User: The target is electron transfer flavoprotein subunit alpha.

Target sequence: MPALVIAEHDNSYLKTSTLNTITAATLCSDEIHILIIGYNIEKVILDAKKVNNIKKILLVDSLYFSNNLPENIAAQISVIASNYSHILAPATIYGKNILPRVAALLNVMQISEITKVCNPSTFERPIYSGRIIATVQSTDIIKVITVRATNFISAKKEGNKAIIHIISKINYFSNTASIFISRELIKSKRPELTSAKIVVAGGRGLGSSKNFKILEGLADKLNAAIGASRAAVDAGYISNNLQIGQTGKIVAPQLYIAIGISGAIQHLSGMKDSKIIVAINQDEDAPIFDISDYGLVGDLFEIIPKFIKYLN

Starting minibinder: MRYKAESYTLTPDEETGLYSVEAKYKDENGKRRIHRFKNKVSKESAIALAYLFVVHFGPGPINID

Predicted structure:
Amino acid sequence: MPALVIAEHDNSYLKTSTLNTITAATLCSDEIHILIIGYNIEKVILDAKKVNNIKKILLVDSLYFSNNLPENIAAQISVIASNYSHILAPATIYGKNILPRVAALLNVMQISEITKVCNPSTFERPIYSGRIIATVQSTDIIKVITVRATNFISAKKEGNKAIIHIISKINYFSNTASIFISRELIKSKRPELTSAKIVVAGGRGLGSSKNFKILEGLADKLNAAIGASRAAVDAGYISNNLQIGQTGKIVAPQLYIAIGISGAIQHLSGMKDSKIIVAINQDEDAPIFDISDYGLVGDLFEIIPKFIKYLN
Amino acid sequence: MRYKAESYTLTPDEETGLYSVEAKYKDENGKRRIHRFKNKVSKESAIALAYLFVVHFGPGPINID
């Protein structure tokens, strides 16, 4: 029976870890198939056709896989798993998130992080944090294996005559599909700041440019534009083209959410005509509360993640 | 929690398509309170405000009339 390698790739090329995993697969079976799952991944086929010892390339190219959710990928693998004696992936974050789910769906034990293939049913793997090498023999019909890539040489790229098999039938999880399509469309473009219905603005109270990123998550959930106070721009948290205030842009959205903004008068002149103003600030004495329709006093890094959570 | 949410209601104005938003909750003394915004806003903004009430006053039914 053939061995199946689950390809880790960057949408253009196979990862080196996949090439090392292919070498491990050649020690398990005389016939090697590679499964390439993703979205807009036709270039990966061109790279896979260079790799020695591949007899079949299976392609699953769908928007459904654009965010690489392990549960979706594992469900797709399980549909074809009965055709294979071995299912192998690199012991990277990619393979470690996917193959335990495949093993669970097949009701088999995963053989984790193999360092050697002794024969098609017998493998070496590290135990006790790598201090001991165990020899494991599997009696499962289908062996689900993650490969420590650094213990195997890369497969050579001299070419193959692999049959290309396109799999058009997608095994959907219904709630997952609707959520991910919606999220991808939102991420494509944010509203223009001066015409947006919702504005999420950050101030110096966010503390760093890294922390300012929590506003991106909130804005994407709300389909909002991002703005900033002068103090946040001067602190280097964000570009000055997003500055709101007397010397920046003037906005009047349906909803203005001021996050970590004290409410200097120069800022207020840029947003005071908003229909509803919400202020979220750790400082209960912040002047922004004087013009706000609704205020939350508290830790921004507790409130904002909680808000994002409820918007799901 | 100090508050107990009862309901959050989003009501459309049929002429404008804008929404009013209100929260009904019990305060820490068990007294019923209503928070209502004066301005009506887009549906998206009203939904955002309803979830902000959930952050402040806790989980409760969100009614969209």

Every structure and outcome here comes from computation, with nothing measured in an assay.

What is the predicted verdict on the binder swap F57→S?

Expert: Strongly detrimental. F57, on the binder's helix, rests against the target's Y294, and with serine the model finds no convincing way to dock the binder. A small polar group probably cannot replace the ring's hydrophobic surface. The starting design remains the reference.

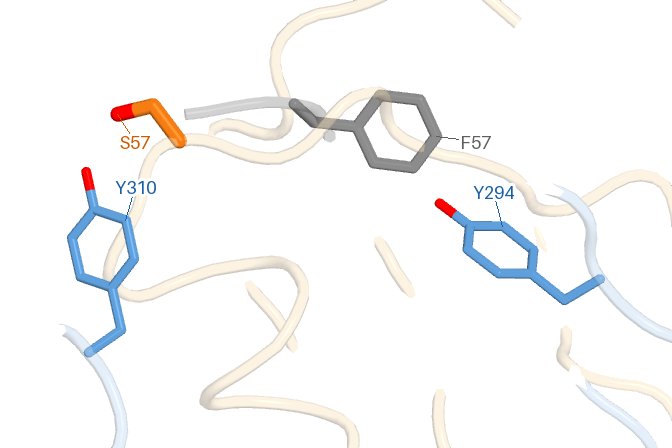
F57→S laid onto the earlier pose near target Y294 and Y310, with the old side chain gray, the new one orange and target residues blue. Throughout, dashed lines are the polar contacts of just the one model drawn; the text counts only contacts that most of the models share.

User: Does H35→Y leave the target more firmly bound in the prediction?

Expert: Yes, more firmly, and this variant becomes the reference. Both rings, on the binder's third strand, lie against target Y294, and tyrosine may offer it a broader face. The binder also resettles, so the gain may be indirect. Its E44 gains a salt bridge to target K197 and its S42 a hydrogen bond to target Q254, while its F37 leaves Y294.

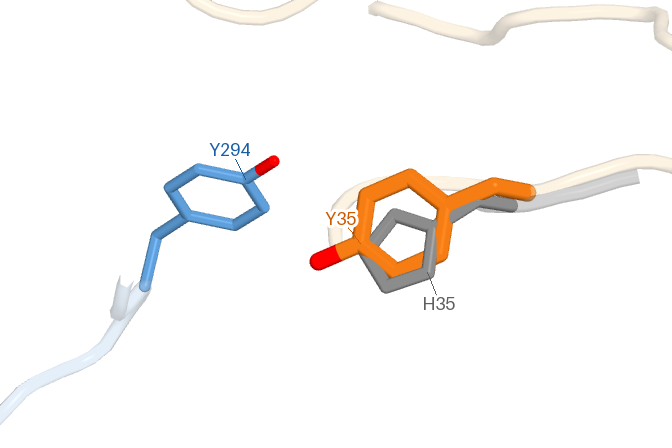
H35→Y beside target Y294, with the old binder laid onto the new pose.

User: Is the L52→F variant expected to outperform the reference?

Expert: No, it underperforms badly and is dropped. L52 sits mid-helix against the target's Y294 and F307, and phenylalanine leaves no reliable pose. The rigid ring is probably too bulky for this spot as the binder currently sits.

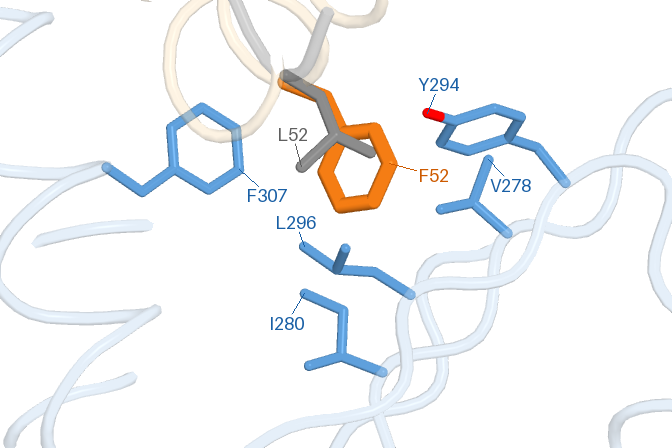
L52→F among target V278, I280, Y294, L296 and F307.

User: And the computed verdict on F57→M?

Expert: Detrimental, so F57 stays. In the reference it only grazes target Y294, and methionine keeps no lasting hold on the target. The binder moves, its Y35 losing Y294 as its K38 meets target D293. The ring may help position its neighbors, which a flexible chain would do less well.

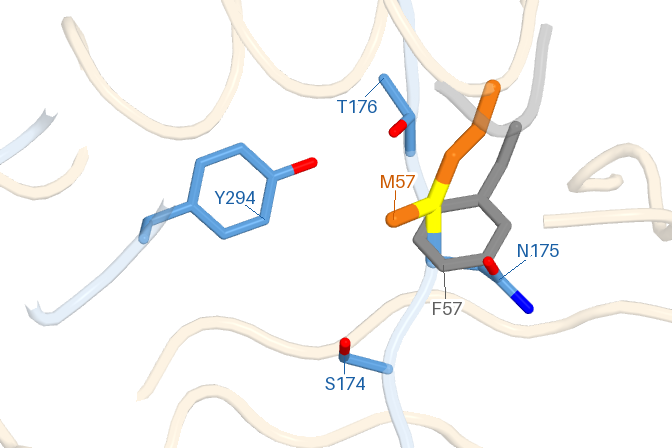
F57→M with target S174, N175, T176 and Y294, the old binder laid onto the new pose.

User: Do K43→S, L52→F, I62→Y and D65→N together give a firmer predicted hold?

Expert: No, a far weaker one, and none is kept. The binder docks differently, with F52 against the target's L255, I257, V278 and F307 but away from Y294. The other swapped positions had no stable target contacts. Now N65 hydrogen-bonds to the backbone of target F289, S43 brushes target K49, and Y62 stays free. F52 is a likely culprit, since it is so damaging alone.

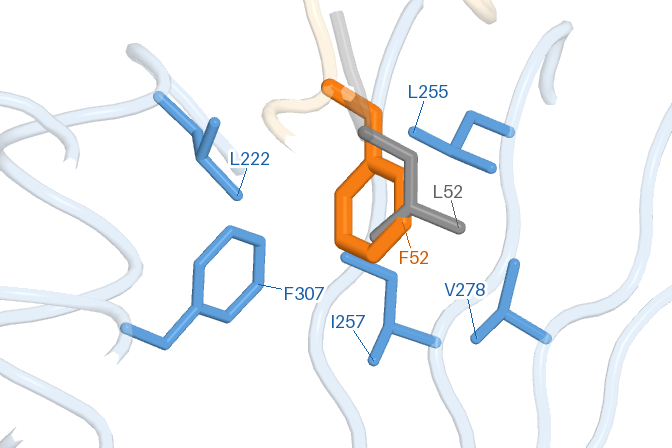
L52→F among target L222, L255, I257, V278 and F307, with the old binder laid onto the new pose.

User: Does the V54→Q variant beat the reference at predicted binding?

Expert: Yes, and it takes over as the reference. Both side chains lean from the helix onto target Y310, and glutamine may suit a partly exposed spot by covering the ring while offering its amide to water. Nearby, binder L52 gains target V278 and L296, and binder V55 also reaches L296. That closer fit may outweigh the hydrogen bonds lost by binder S42 and H56.

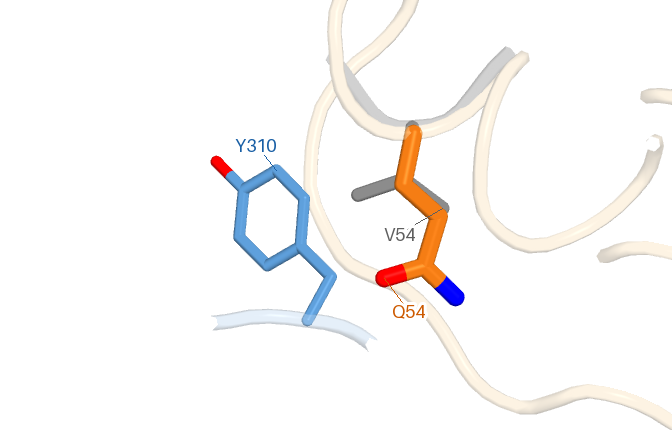
V54→Q beside target Y310.

User: What do the predictions make of E44→Q?

Expert: Neutral, so the reference keeps E44. This helix residue trades its salt bridge with target K197 for contact with target I198, and binder S42 regains its hydrogen bond to target Q254. Either the changes balance or the salt bridge is worth little.

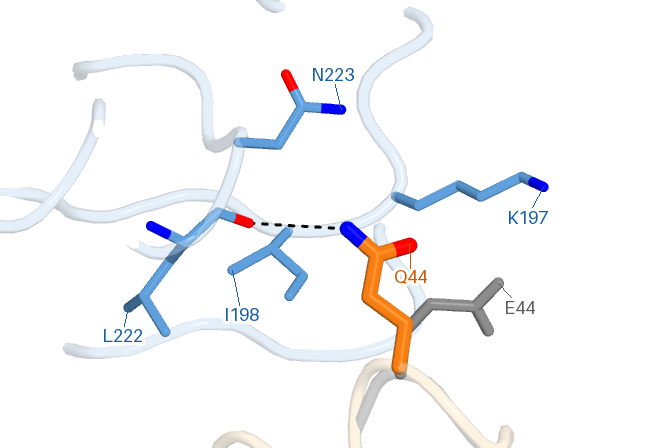
E44→Q near target K197, I198, L222 and N223.

User: With A48→F, L52→V, F53→I and V55→Q, is the modelled grip any firmer?

Expert: No, it is far weaker, with no credible pose, and the set is discarded. On the reference helix, A48 skims the target's I198, L222, L255 and F307, and F53 meets Y294. L52 and V55 cover a hydrophobic patch around target L296 and F307. Crowding at 48, smaller side chains at 52 and 53, or a buried amide at 55 could each be responsible.

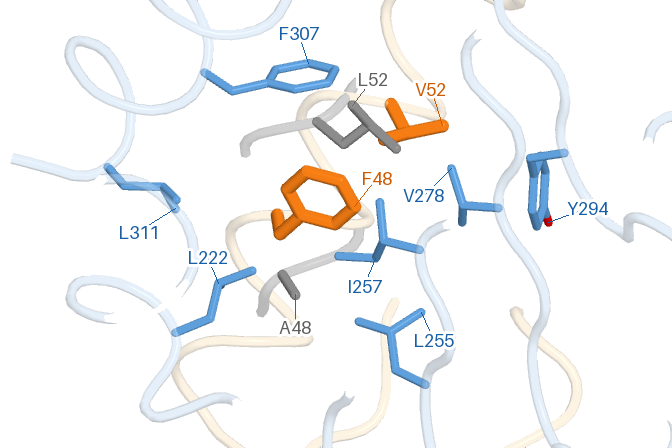
A48→F and L52→V among target L222, L255, V278, Y294 and F307.

User: Should the variant with F37→Y and V41→L outperform the reference?

Expert: No, it is predicted to fall far short, and both are dropped. Binder loop residues F37 and V41 share target I276, with F37 also against target D293. Once both are enlarged, no dependable pose emerges. The loop may have little spare room, though neither swap is tested alone.

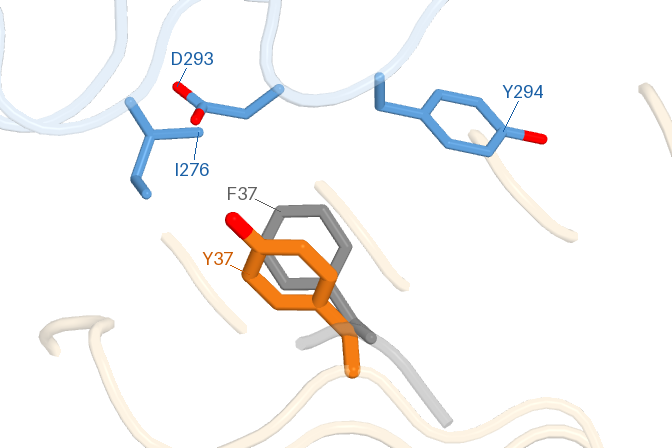
F37→Y laid onto the earlier pose near target I276, D293 and Y294.

User: What is the modelled verdict on E44→L, F53→Y, H56→R and F57→W?

Expert: Strongly detrimental, and the reference stands. The model cannot place this variant with confidence. Leucine cannot form E44's salt bridge to target K197, and the other swaps enlarge helix residues lying by the target's Y294 and L296. Crowding there is plausible, but the blame cannot be assigned.

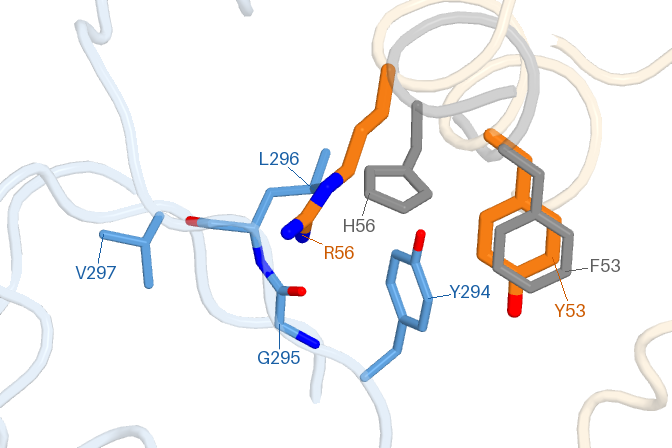
H56→R and F53→Y laid onto the earlier pose near target Y294, G295, L296 and V297.

User: Does pairing E44→Q with A48→T tighten predicted binding?

Expert: No, it stays about as firm, and neither is adopted. Q44 again exchanges target K197 for I198. T48 settles against the target's L222 and L255, which alanine only skims. Since E44→Q is neutral alone, threonine seems to fit but add little, perhaps because its hydroxyl gains nothing among leucines.

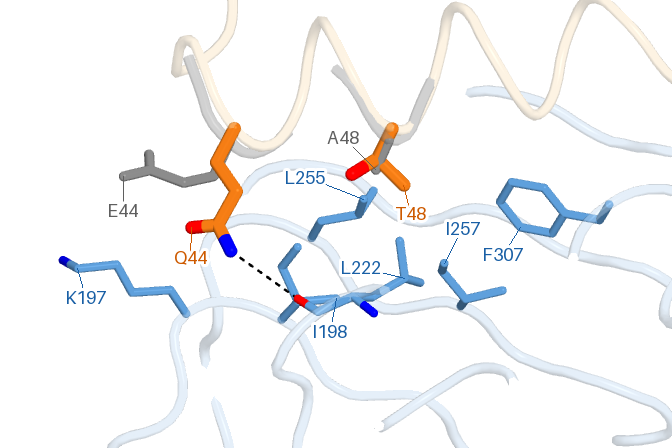
A48→T and E44→Q near target K197, I198, L222 and L255.

User: Does the K38→Y and F57→R variant come out ahead in the model?

Expert: No, it underperforms and is set aside. In the binder's loop, Y38 lies against the target's I276 and D293, where lysine only brushed D293. R57, like phenylalanine, grazes target Y294. As the binder shifts, its H56 gains a hydrogen bond to Y294, but its Y35 and F37 lose their target contacts. Y38 may displace F37, and losing F57 is costly in the single swaps too.

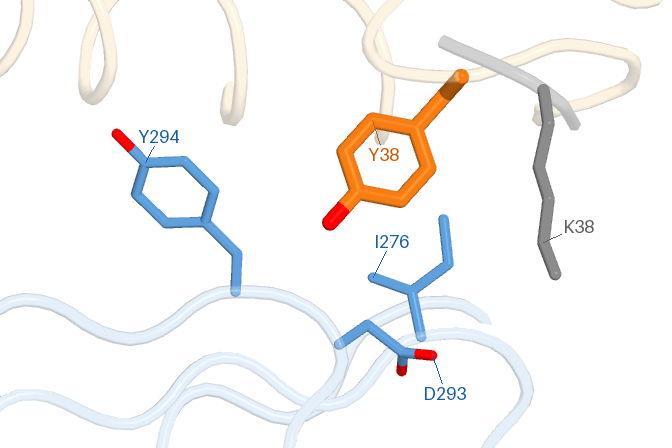
K38→Y near target I276, D293 and Y294, with the old binder laid onto the new pose.

User: Predicted verdict on N39→K with S42→I?

Expert: Beneficial, and both enter the reference. In the binder's loop, K39 keeps asparagine's contact with target I276 and adds a salt bridge to target D293. I42 rests against target Q254, which serine hardly reached. Charge pairing and added nonpolar surface could both help, but their shares cannot be separated.

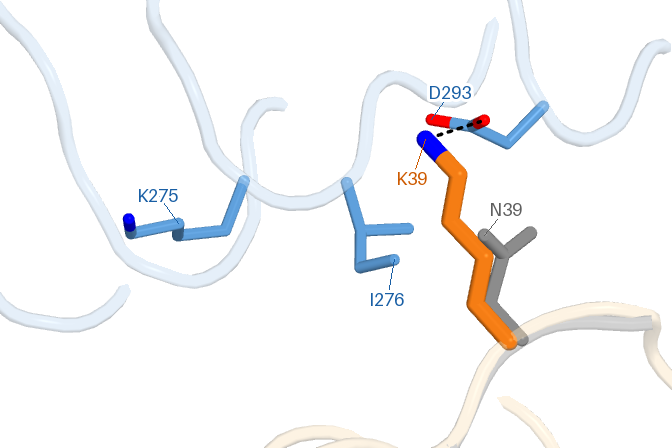
N39→K near target K275, I276 and D293.

User: Would I42→Q, S45→L, Y51→V and Q54→L be expected to hold the target more firmly?

Expert: No, much less firmly, so the reference is unchanged. Q42 lets go of target Q254, while L45 spreads from target L255 to I198 and Q254. V51 and L54 keep their predecessors' partners around target Y310, but binder V55 loses target L296 and binder P59 loses Y310. Valine probably covers the target's F307, Y310 and L311 less fully than tyrosine, though no swap is isolated.

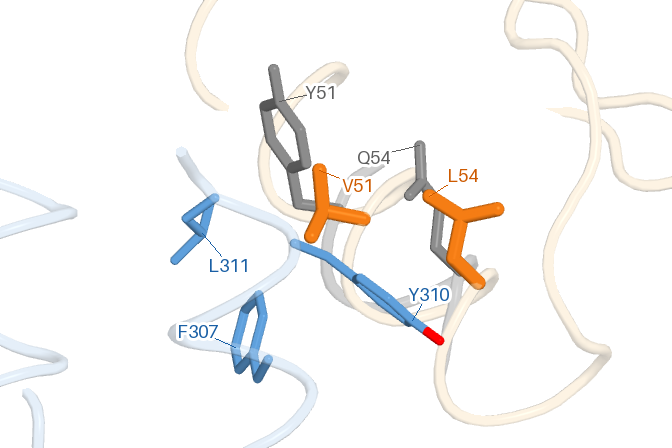
Y51→V and Q54→L against target F307, Y310 and L311.

User: Is the K43→L variant predicted to outperform the reference?

Expert: No, it underperforms, and K43 stays. This helix lysine has no stable partner on the target. With leucine the binder moves, L43 brushing target D61 and binder E44 meeting target Y39, both outside the usual site. An exposed hydrophobic group may encourage another placement, but the contacts do not clearly explain the loss.

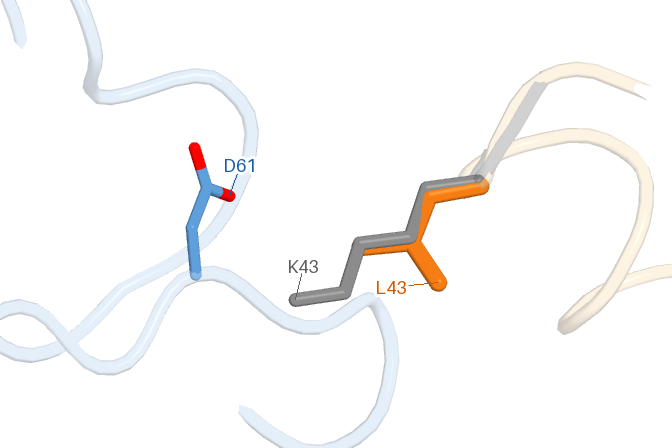
K43→L near target D61, with the old binder laid onto the new pose.

User: What is the computed verdict on S45→T, A48→I, H56→E and G60→A?

Expert: Beneficial, and all are carried forward. Along the helix, T45 keeps target L255 and adds target I276, while I48 sits against the target's L222 and L255, which alanine scarcely touched. E56 stays on target L296 and hydrogen-bonds to target Y294. A60, like the loop glycine before it, has no lasting target contact. Binder E44 loses its salt bridge, and binder Y51 loses target F307. Fuller hydrophobic packing and the hydrogen bond plausibly outweigh those losses, though no single swap can take the credit.

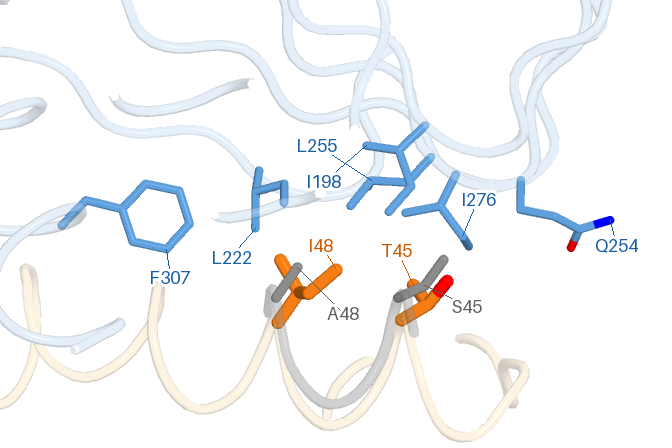
A48→I and S45→T among target I198, L222, Q254, L255, I276 and F307.

User: Which design is best overall?

Expert: That last variant, which has a confidently modelled interface and is predicted to bind far better than the start. It carries H35→Y, N39→K, S42→I, S45→T, A48→I, V54→Q, H56→E and G60→A.

Final sequence: MRYKAESYTLTPDEETGLYSVEAKYKDENGKRRIYRFKKKVIKETAIILAYLFQVEFGPAPINID

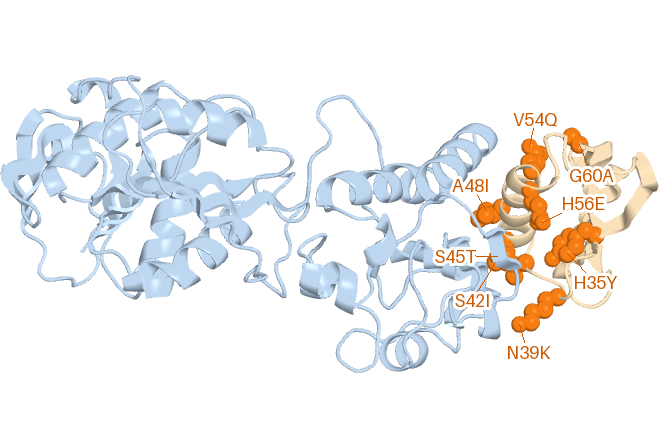
The final complex, with the target pale blue, the binder pale orange and side chains that differ from the start as orange spheres.

User: What does this target want from a binder?

Expert: The predictions favor a helix with medium-sized nonpolar side chains at its center: L52 and V55 on the target's L296 and F307, and I48, flanked by T45, on the target's L222 and L255. Around target Y294 they favor aromatic Y35, F53 and F57, with E56 as a hydrogen-bond partner. Target Y310 takes the binder's aromatic Y51 and polar Q54.

In the binder's loop, the favored arrangement has nonpolar F37 and V41 on target I276, I42 on target Q254, and positively charged K39 paired with target D293. The salt bridge from binder E44 appears dispensable.

The predictions argue against phenylalanine at 52, leucine at 43, and replacing F57 despite its slight contact. Enlarging F37 and V41 together also fares badly, as do the sets that shrink Y51 or make V55 polar, although those swaps are never judged alone.